Designing a nanobody against a putative Lacticaseibacillus minor capsid protein

This site on a putative minor capsid protein from Lacticaseibacillus poses a mixed chemical problem. A binder must cover aromatic and aliphatic side chains, accommodate neighboring opposite charges, and satisfy the backbone of an N-terminal loop.

Target sequence: MSVIQPDRAWLNDTVTVERFLGEGDYNKPTYDKAITLAPVRVDLTKDFSGVGANRTIVANATVFLFAAYTAGYPDAIDDSWLQARLTFNDHQYKVVDWSSHEEPDSSAPFSIELKVI

Starting nanobody: QVKLEESGGGLVQAGRSLRLSCAASEHISRNYIMGWFRQAPGKERESVAVIFLGDGGTSYADSVKGRFTISRDNAKKTLYLQMNSLKPEDTAVYYCAAIRMLTMRVDSWGQGTQVTVSS

Folding the sequences together gives this model.
């Protein structure tokens, strides 16, 4: 199966991500130090679940990281990334889902998808 | 598997235009990239132009910027490449591809259409 290497020119966005550490005494969220992820690709198209009048928004945007290019690419991604605060173009989003893929032949990291709301 | 069929290639004089079409057998989802690639004799296949089906963003090889335009007609499930101001260096077999964005794996290639640009 053919694999195309992503062209660096396809990635032109920068985001920052702050890992969620929990809520304080007044239900205020607390976050870890911001990590800059660049370059990435941000797709602002909304993602929906369900059909017709019962559709719900499951993501307001999707962020694609590529291990070959993205500075700050995480060593591991897991559910500790849920509820992270993601900032893009001065708008804040919350990470609600993730997925990751490895290179087919080596198990090396290839890409991460973050869905944000 | 989606099937892709290219058309519109041919022999054309330098400075003239051609429009390539790529018809898809079924709808291709927003998490794909569609693109035109080309392979000249003795060279490796190279990216020419891509369109991201999610947000409609495009990207072009430097050698074709300002001369080529990629577009898509979702109702007709057809990808287009408008090639203006053609040069002999544009001579190649042109391929249409559907690529999964997250993995960069090509789900489908077309069979290719020859473009030959004469001086």
């Amino acid at each position: 199966m053919s694999v195309i290497q992503p062209d660096r020119a396809w990635l032109n966005d920068t985001v920052t991500v702050e890992r969620f550490l929990g809520e304080g005494d007044y239900n205020k969220p607390t976050y870890d130090k911001a990590i800059t992820l660049a370059p990435v690709r941000v797709d602002l198209t909304k993602d929906f679940s369900g059909v017709g009048a019962n559709r719900t928004i499951v993501a307001n945007a999707t962020v694609f990281l590529f291990a070959a290019y993205t500075a700050g690419y995480p060593d591991a991604i897991d559910d500790s990334w849920l509820q992270a605060r993601l900032t893009f173009n001065d708008h804040q989003y919350k990470v609600v889902d993730w997925s990751s893929h490895e290179e087919p032949d080596s198990s090396a990291p290839f890409s991460i998808e973050l869905k944000v709301i | 598997q989606v099937k892709l069929e290219e058309s519109g290639g041919g022999l054309v004089q330098a400075g003239r235009s051609l429009r390539l079409s790529c018809a898809a057998s079924e709808h291709i989802s927003r998490n794909y990239i569609m693109g035109w690639f080309r392979q000249a004799p003795g060279k490796e296949r190279e990216s020419v132009a891509v369109i991201f089906l999610g947000d409609g963003g495009t990207s072009y090889a430097d050698s074709v910027k300002g001369r080529f335009t990629i577009s898509r007609d979702n109702a007709k499930k057809t990808l287009y490449l408008q090639m203006n101001s053609l040069k002999p260096e544009d001579t190649a077999v042109y391929y249409c591809a559907a690529i999964r964005m997250l993995t960069m794996r090509v789900d489908s290639w077309g069979q290719g259409t020859q473009v030959t640009v004469s001086s």

Numbering is sequential along each chain, not by an antibody scheme. All structures and binding effects here are computed, and none has been tested experimentally. Each round mutates the best nanobody so far, called the parent, and is judged against it.

Problem 1. Binder G54, in CDR2, makes a backbone hydrogen bond to target T45. What does G54A do?

Solution. It is predicted to impair binding, and the parent stays. The model finds no reliable pose. The loop may need glycine's small size or backbone freedom.

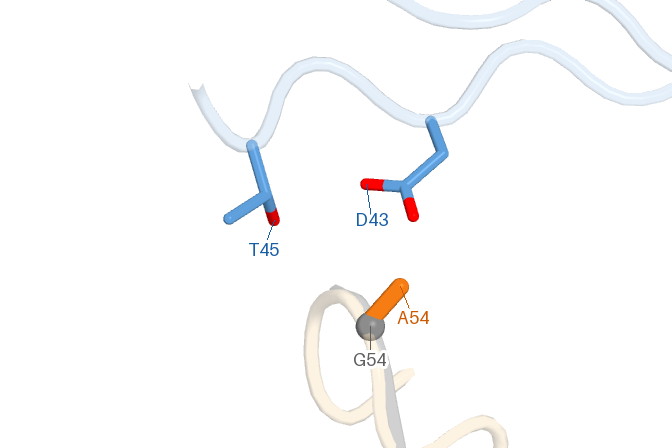
G54A near target D43 and T45, with the variant laid onto the parent's pose; in close-ups, old side chains are gray, new ones orange and target residues blue. Each close-up shows one of several predicted models, with close polar atoms joined by dashes; the text goes by what most predictions agree on, which may be fewer bonds.

Problem 2. Binder S59 in CDR2 only grazes target A9 and W10, while R105 in CDR3 touches target M1. How do S59Y and R105E fare together?

Solution. Computed binding goes up, and both are carried forward. Y59 lies against target A9, W10 and R41 and hydrogen-bonds to R41, although binder M101 loses touch with that arginine. E105 still meets M1. Tyrosine plausibly fills space that serine leaves empty, but this round cannot divide the credit.

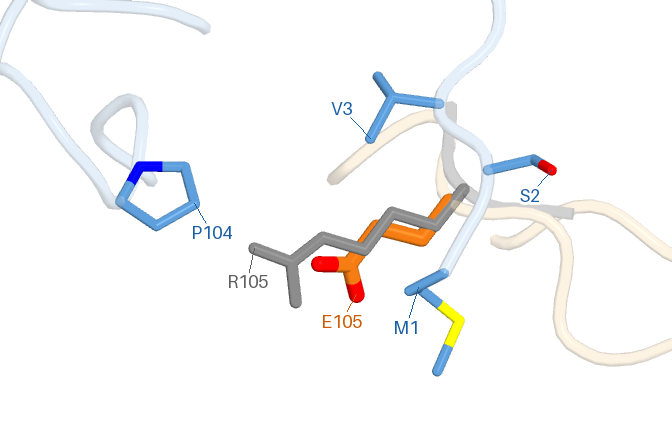
R105E beside target M1, S2, V3 and P104.

Problem 3. Binder Y32, in CDR1, has no persistent contact with the target. What follows from Y32H?

Solution. The predicted effect is positive, and H32 joins the parent. Histidine makes no lasting contact either, so the interface does not explain the gain.

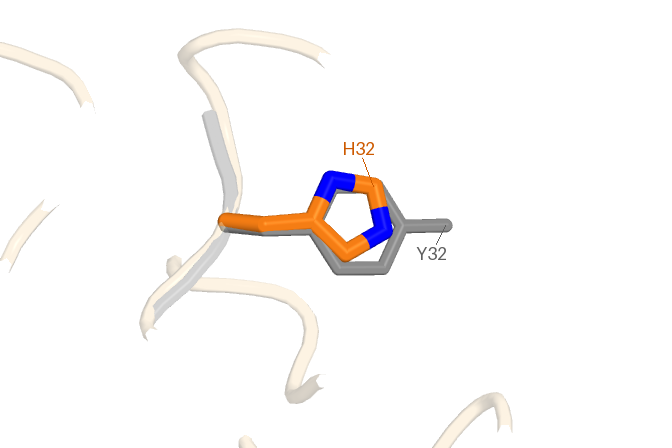
Y32H, with no target residue close enough to be drawn.

Problem 4. In CDR3, binder T103 touches target H101. Binder M104 pairs its backbone with target I4 and nestles among I4, P6, W10, F66 and F110. What about T103N with M104V?

Solution. The pair is predicted to be strongly deleterious and is discarded. No dependable pose emerges. Valine may be too short for the hydrophobic pocket, though asparagine could also contribute.

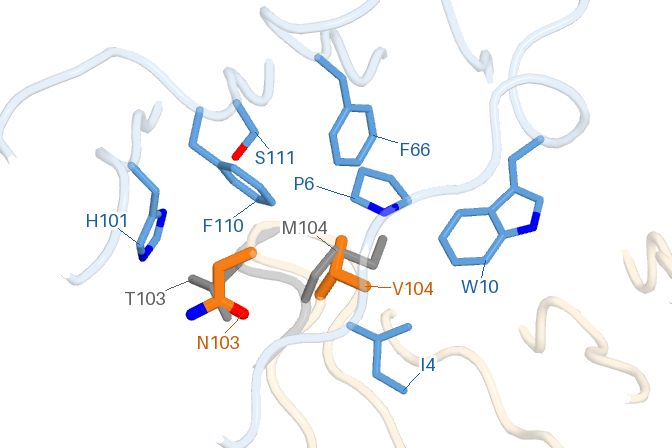
M104V and T103N among target I4, W10, F66, H101 and F110.

Problem 5. Binder D55 in CDR2 forms a salt bridge with target R41 but also touches the like-charged D43. Binder V106 in CDR3 pairs its backbone with target S2 and contacts I4. How do D55F and V106A fare?

Solution. Computed binding goes down sharply, so neither is kept. The complex cannot be modeled with confidence. Phenylalanine cannot form a salt bridge and alanine offers less hydrophobic surface, so either could be responsible.

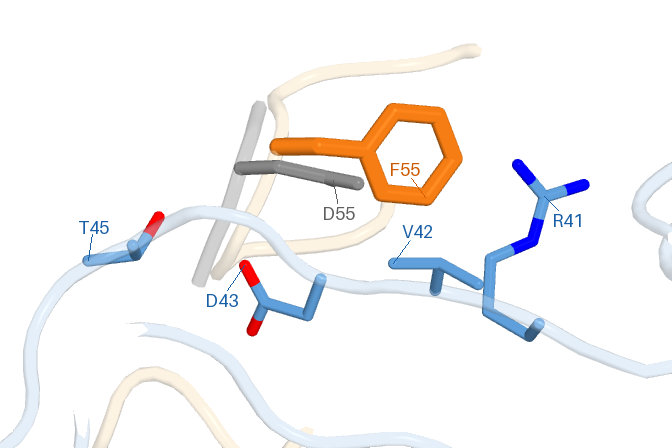
D55F near target R41, D43 and T45.

Problem 6. Binder L102 in CDR3 lies along target S111, I112 and E113, with a backbone hydrogen bond to S111. Binder E105 touches target M1. What do L102Y and E105T do?

Solution. They are predicted to impair binding greatly, and the parent stands. Y102 keeps the hydrogen bond but rests against target H101, while T105 meets target P104. Binder Y59 loses its bond to R41, and new contacts appear elsewhere. The whole nanobody seems to shift, perhaps because the ring fits poorly along the strand.

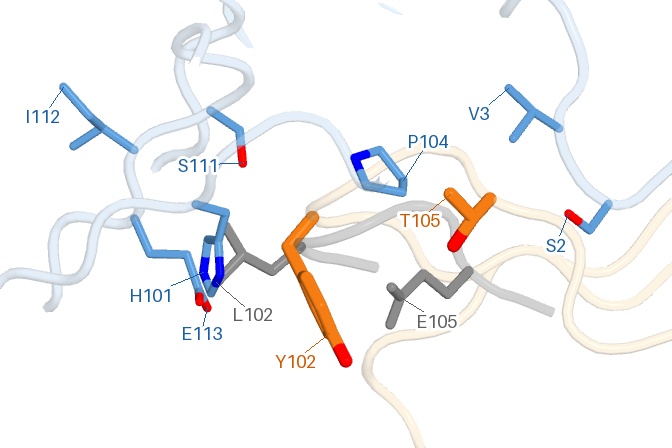
L102Y and E105T near target H101, P104, S111 and E113.

Problem 7. Binder M34 in CDR1 makes no regular target contact, while M101 in CDR3 touches target F64 and F66. What is the effect of M34L with M101F?

Solution. The pair is predicted to be beneficial, and both enter the parent. F101 contacts target R41 as well as both phenylalanines. Binder L102 gains F64, binder M104 loses F66, and L34 stays off the interface. An aromatic ring should suit these aromatic and cationic neighbors, though its contribution is not isolated.

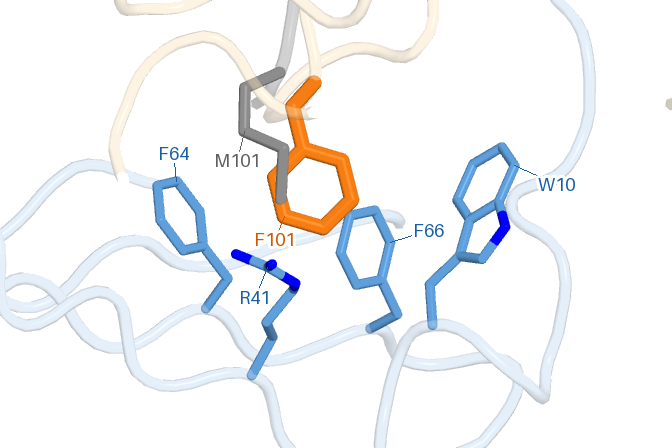
M101F among target W10, R41, F64 and F66.

Problem 8. Binder F101 sits against target R41, F64 and F66, and binder M104 against target I4, P6, W10 and F110. What happens with F101W and M104I?

Solution. The predicted effect is strongly negative, and both are dropped. The model settles on no trustworthy arrangement. Tryptophan may be too bulky, or isoleucine, branched near the backbone like valine, may fit the pocket badly.

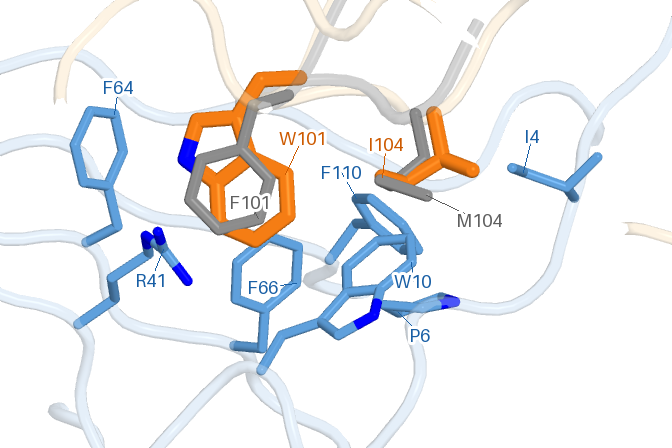
M104I and F101W among target I4, W10, R41, F64 and F66.

Problem 9. Binder Y59 covers target A9 and W10 and hydrogen-bonds to R41, while binder E105 touches target M1 and V3. How do Y59S and E105R fare?

Solution. Computed binding goes down steeply, and the parent remains. Undoing round 2 leaves no reliable pose, suggesting that the design depends on at least one of those residues.

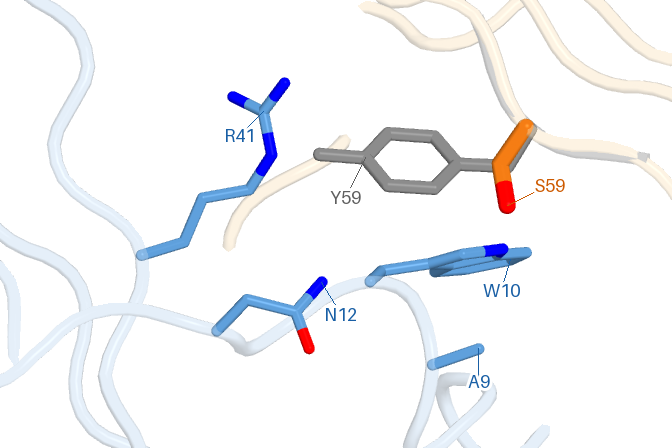
Y59S near target A9, W10 and R41, with the variant laid onto the parent's pose.

Problem 10. Binder I33 in CDR1 touches target W10, and binder L102 contacts target F64, H101 and S111 through E113. What about I33P with L102R?

Solution. Together they are predicted to impair binding severely, and neither is retained. The pose is uncertain. Proline may distort CDR1, or arginine's charge may be poorly accommodated despite nearby E113.

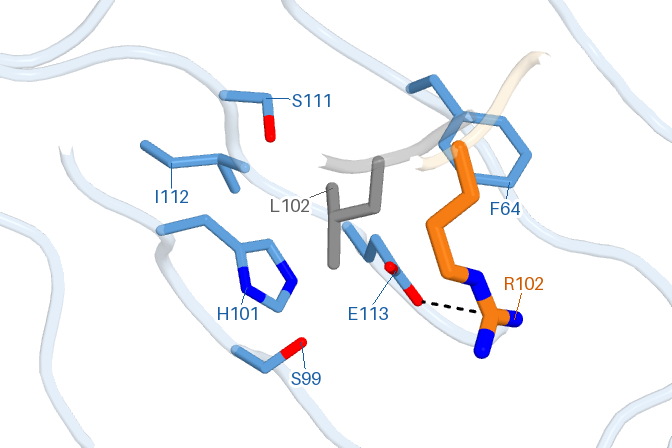
L102R near target F64, H101, S111 and E113.

Problem 11. Binder T103 rests against target H101. What does T103I do?

Solution. It is predicted to be deleterious, so threonine stays. Isoleucine touches the same histidine, and the contacts offer no clear explanation. Threonine's size or hydroxyl may suit this position better.

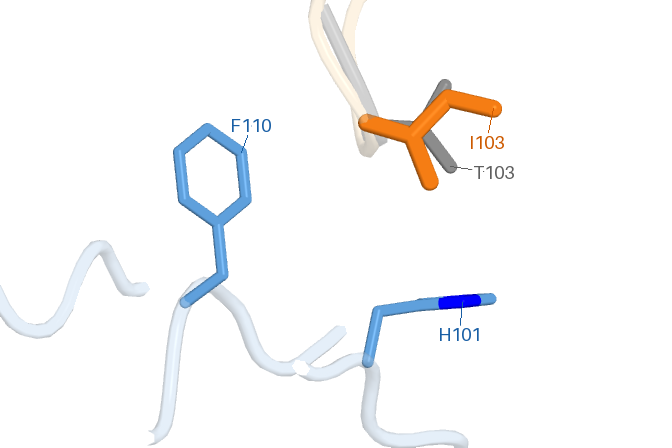
T103I beside target H101 and F110.

Problem 12. Binder Y59 meets target A9, W10 and R41, and binder T103 meets target H101. What results from Y59W with T103I?

Solution. The predicted effect is strongly negative, leaving the parent unchanged. W59 contacts target D7, A9 and W10 but loses R41, and binder L102 loses I112. I103 still touches H101. Since T103I alone costs less, tryptophan probably adds to the penalty, perhaps through the missing hydrogen bond to R41.

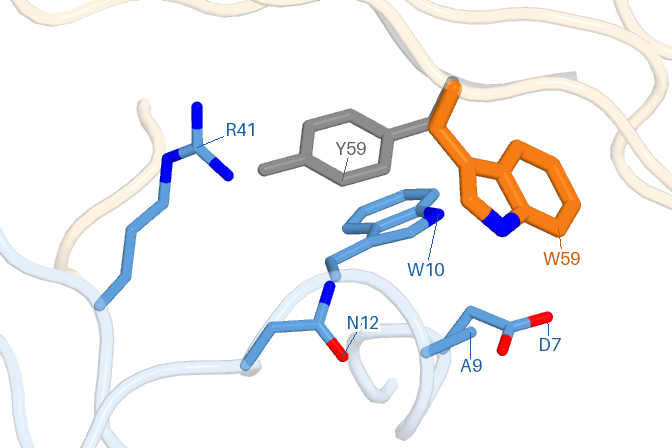
Y59W near target D7, A9, W10 and R41.

Problem 13. Binder I33 touches target W10, and binder D55 pairs with target R41 beside D43. How do I33T and D55N fare?

Solution. Computed binding goes down a long way, and both are set aside. No convincing pose is found. Asparagine removes possible repulsion from D43 but also the salt bridge, while threonine offers W10 less nonpolar surface. Either loss could matter.

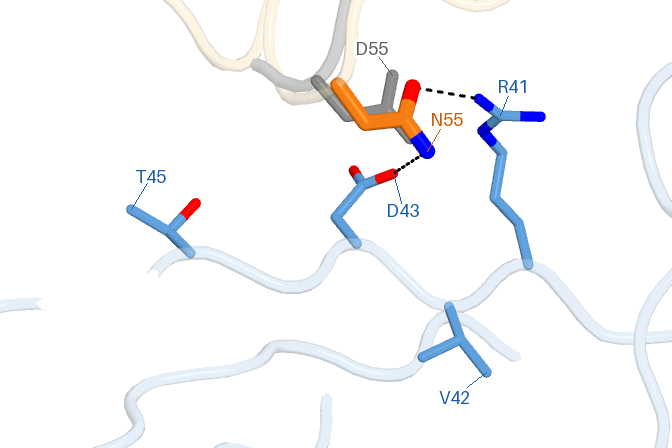
D55N near target R41, D43 and T45.

Problem 14. Binder D107, in CDR3, has no stable contact with the target. What follows from D107F?

Solution. It is predicted to impair binding and is not adopted. Phenylalanine finds no steady partner either, so contacts do not account for the decline.

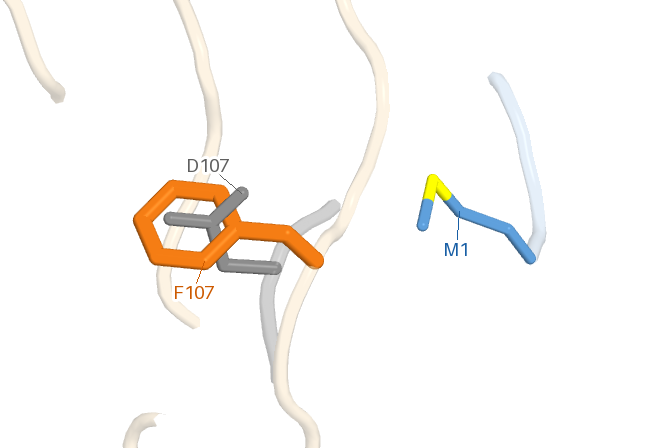
D107F with target M1 nearby.

Problem 15. In CDR2, binder F52 touches target W10 and R41, and the backbone of binder G54 bonds to target T45. What do F52L and G54L do?

Solution. The pair is predicted to be highly deleterious and is rejected. L52 keeps only W10, and L54 trades the T45 bond for contact with target F64. Binder F101 gains W10 while binder V50 loses it. CDR2 appears displaced, consistent with round 1's suggestion that position 54 has little tolerance for a side chain.

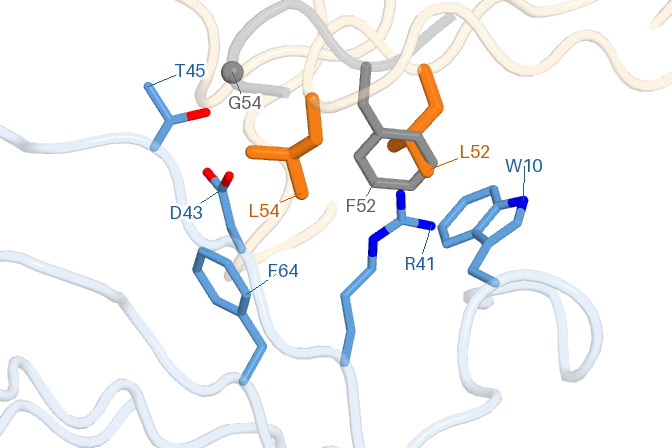
F52L and G54L among target W10, R41, T45 and F64.

Problem 16. Binder Y59 contacts target A9, W10 and R41. What does Y59S do on its own?

Solution. Computed binding goes down greatly, so tyrosine stays. S59 instead touches target V3 and hydrogen-bonds to its backbone, and binder L102 loses its packing against S111 and I112. This isolates Y59 as important in this parent, probably for holding the nanobody's orientation.

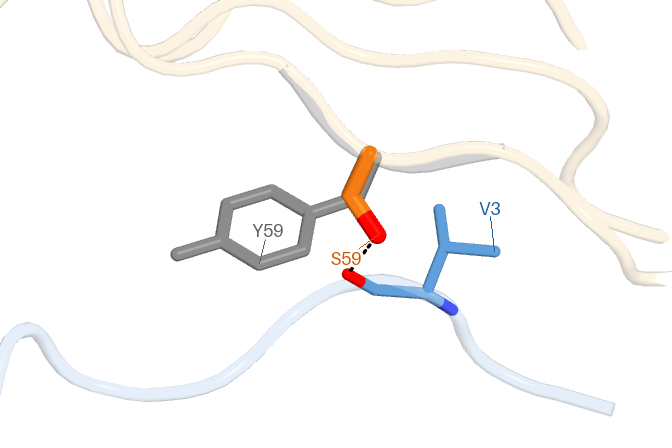
Y59S beside target V3, with the parent laid onto the new pose.

Problem 17. Binder V106 pairs its backbone with target S2 and lies against S2 and I4. What is the effect of V106G?

Solution. The predicted effect is strongly negative, and valine is retained. G106 holds no lasting contact, binder E105 loses M1, and binder L102 loses packing along the target strand. Valine's side chain likely steadies the backbone pairing, which would also fit the result with alanine in round 5.

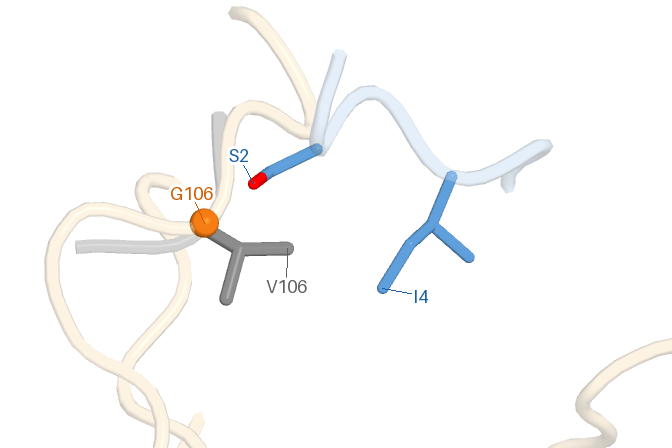
V106G beside target S2 and I4.

Problem 18. Binder M104 bonds to the backbone of target I4 and sits among I4, P6, W10 and F110. How does M104L fare?

Solution. It is predicted to impair binding, and methionine stays. Leucine preserves those contacts and adds target Q5 and F66, so touching more residues does not guarantee a gain. The pocket may prefer a flexible, unbranched chain, consistent with the valine and isoleucine rounds.

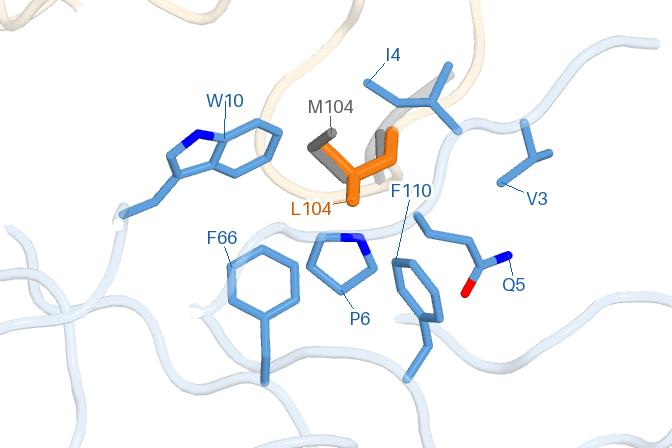
M104L among target I4, Q5, P6, W10, F66 and F110.

Problem 19. Binder F52 touches target W10 and R41, and binder L102 spans target F64, H101 and S111 through E113. What about F52V with L102I?

Solution. They are predicted to impair binding markedly and are not kept. V52 loses W10, I102 loses I112, and binder G54 no longer bonds to T45. Like leucine, valine seems unable to bridge W10 and R41, though the two mutations cannot be separated here.

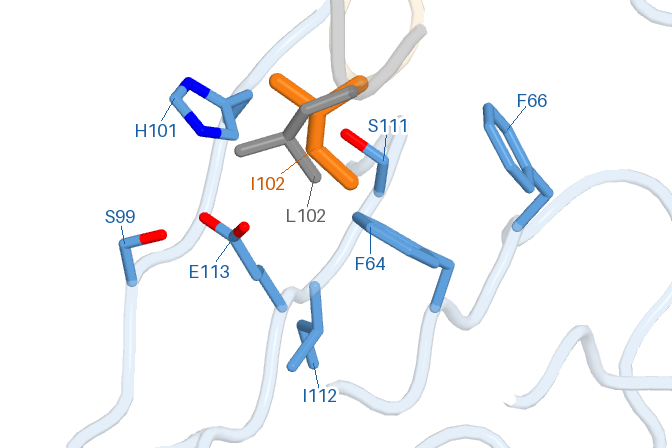
L102I near target F64, H101, S111, I112 and E113.

The best design overall comes from round 7 and carries Y32H, M34L, S59Y, M101F and R105E. Its modeled interface is confident, and its predicted binding is far better than that of the starting nanobody.

Final sequence: QVKLEESGGGLVQAGRSLRLSCAASEHISRNHILGWFRQAPGKERESVAVIFLGDGGTYYADSVKGRFTISRDNAKKTLYLQMNSLKPEDTAVYYCAAIRFLTMEVDSWGQGTQVTVSS

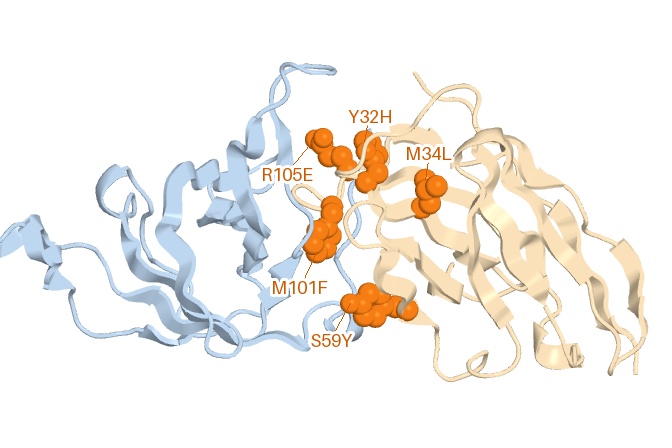
The final complex, with the target pale blue, the binder pale orange and side chains that differ from the start as orange spheres.

Around target W10 and R41, the predictions favor hydrophobic cover from binder I33, V50 and F52, a tyrosine at 59 that also hydrogen-bonds to R41, and an acidic partner at 55. Glycine at 54 suits the approach to target T45. In CDR3, they favor phenylalanine at 101 against target F64 and F66, leucine at 102 along S111 through E113, and threonine at 103. Methionine at 104 and valine at 106 supply nonpolar packing while pairing backbones with the target's N-terminal loop.

The predictions argue against adding a side chain at 54, replacing Y59, branching at 104, stripping the side chain from 106, or adding hydrophobic bulk at 103 or 107. The preferences at 33, 52, 55, 101 and 102, and for glutamate at 105, are less certain because they rest on paired mutations.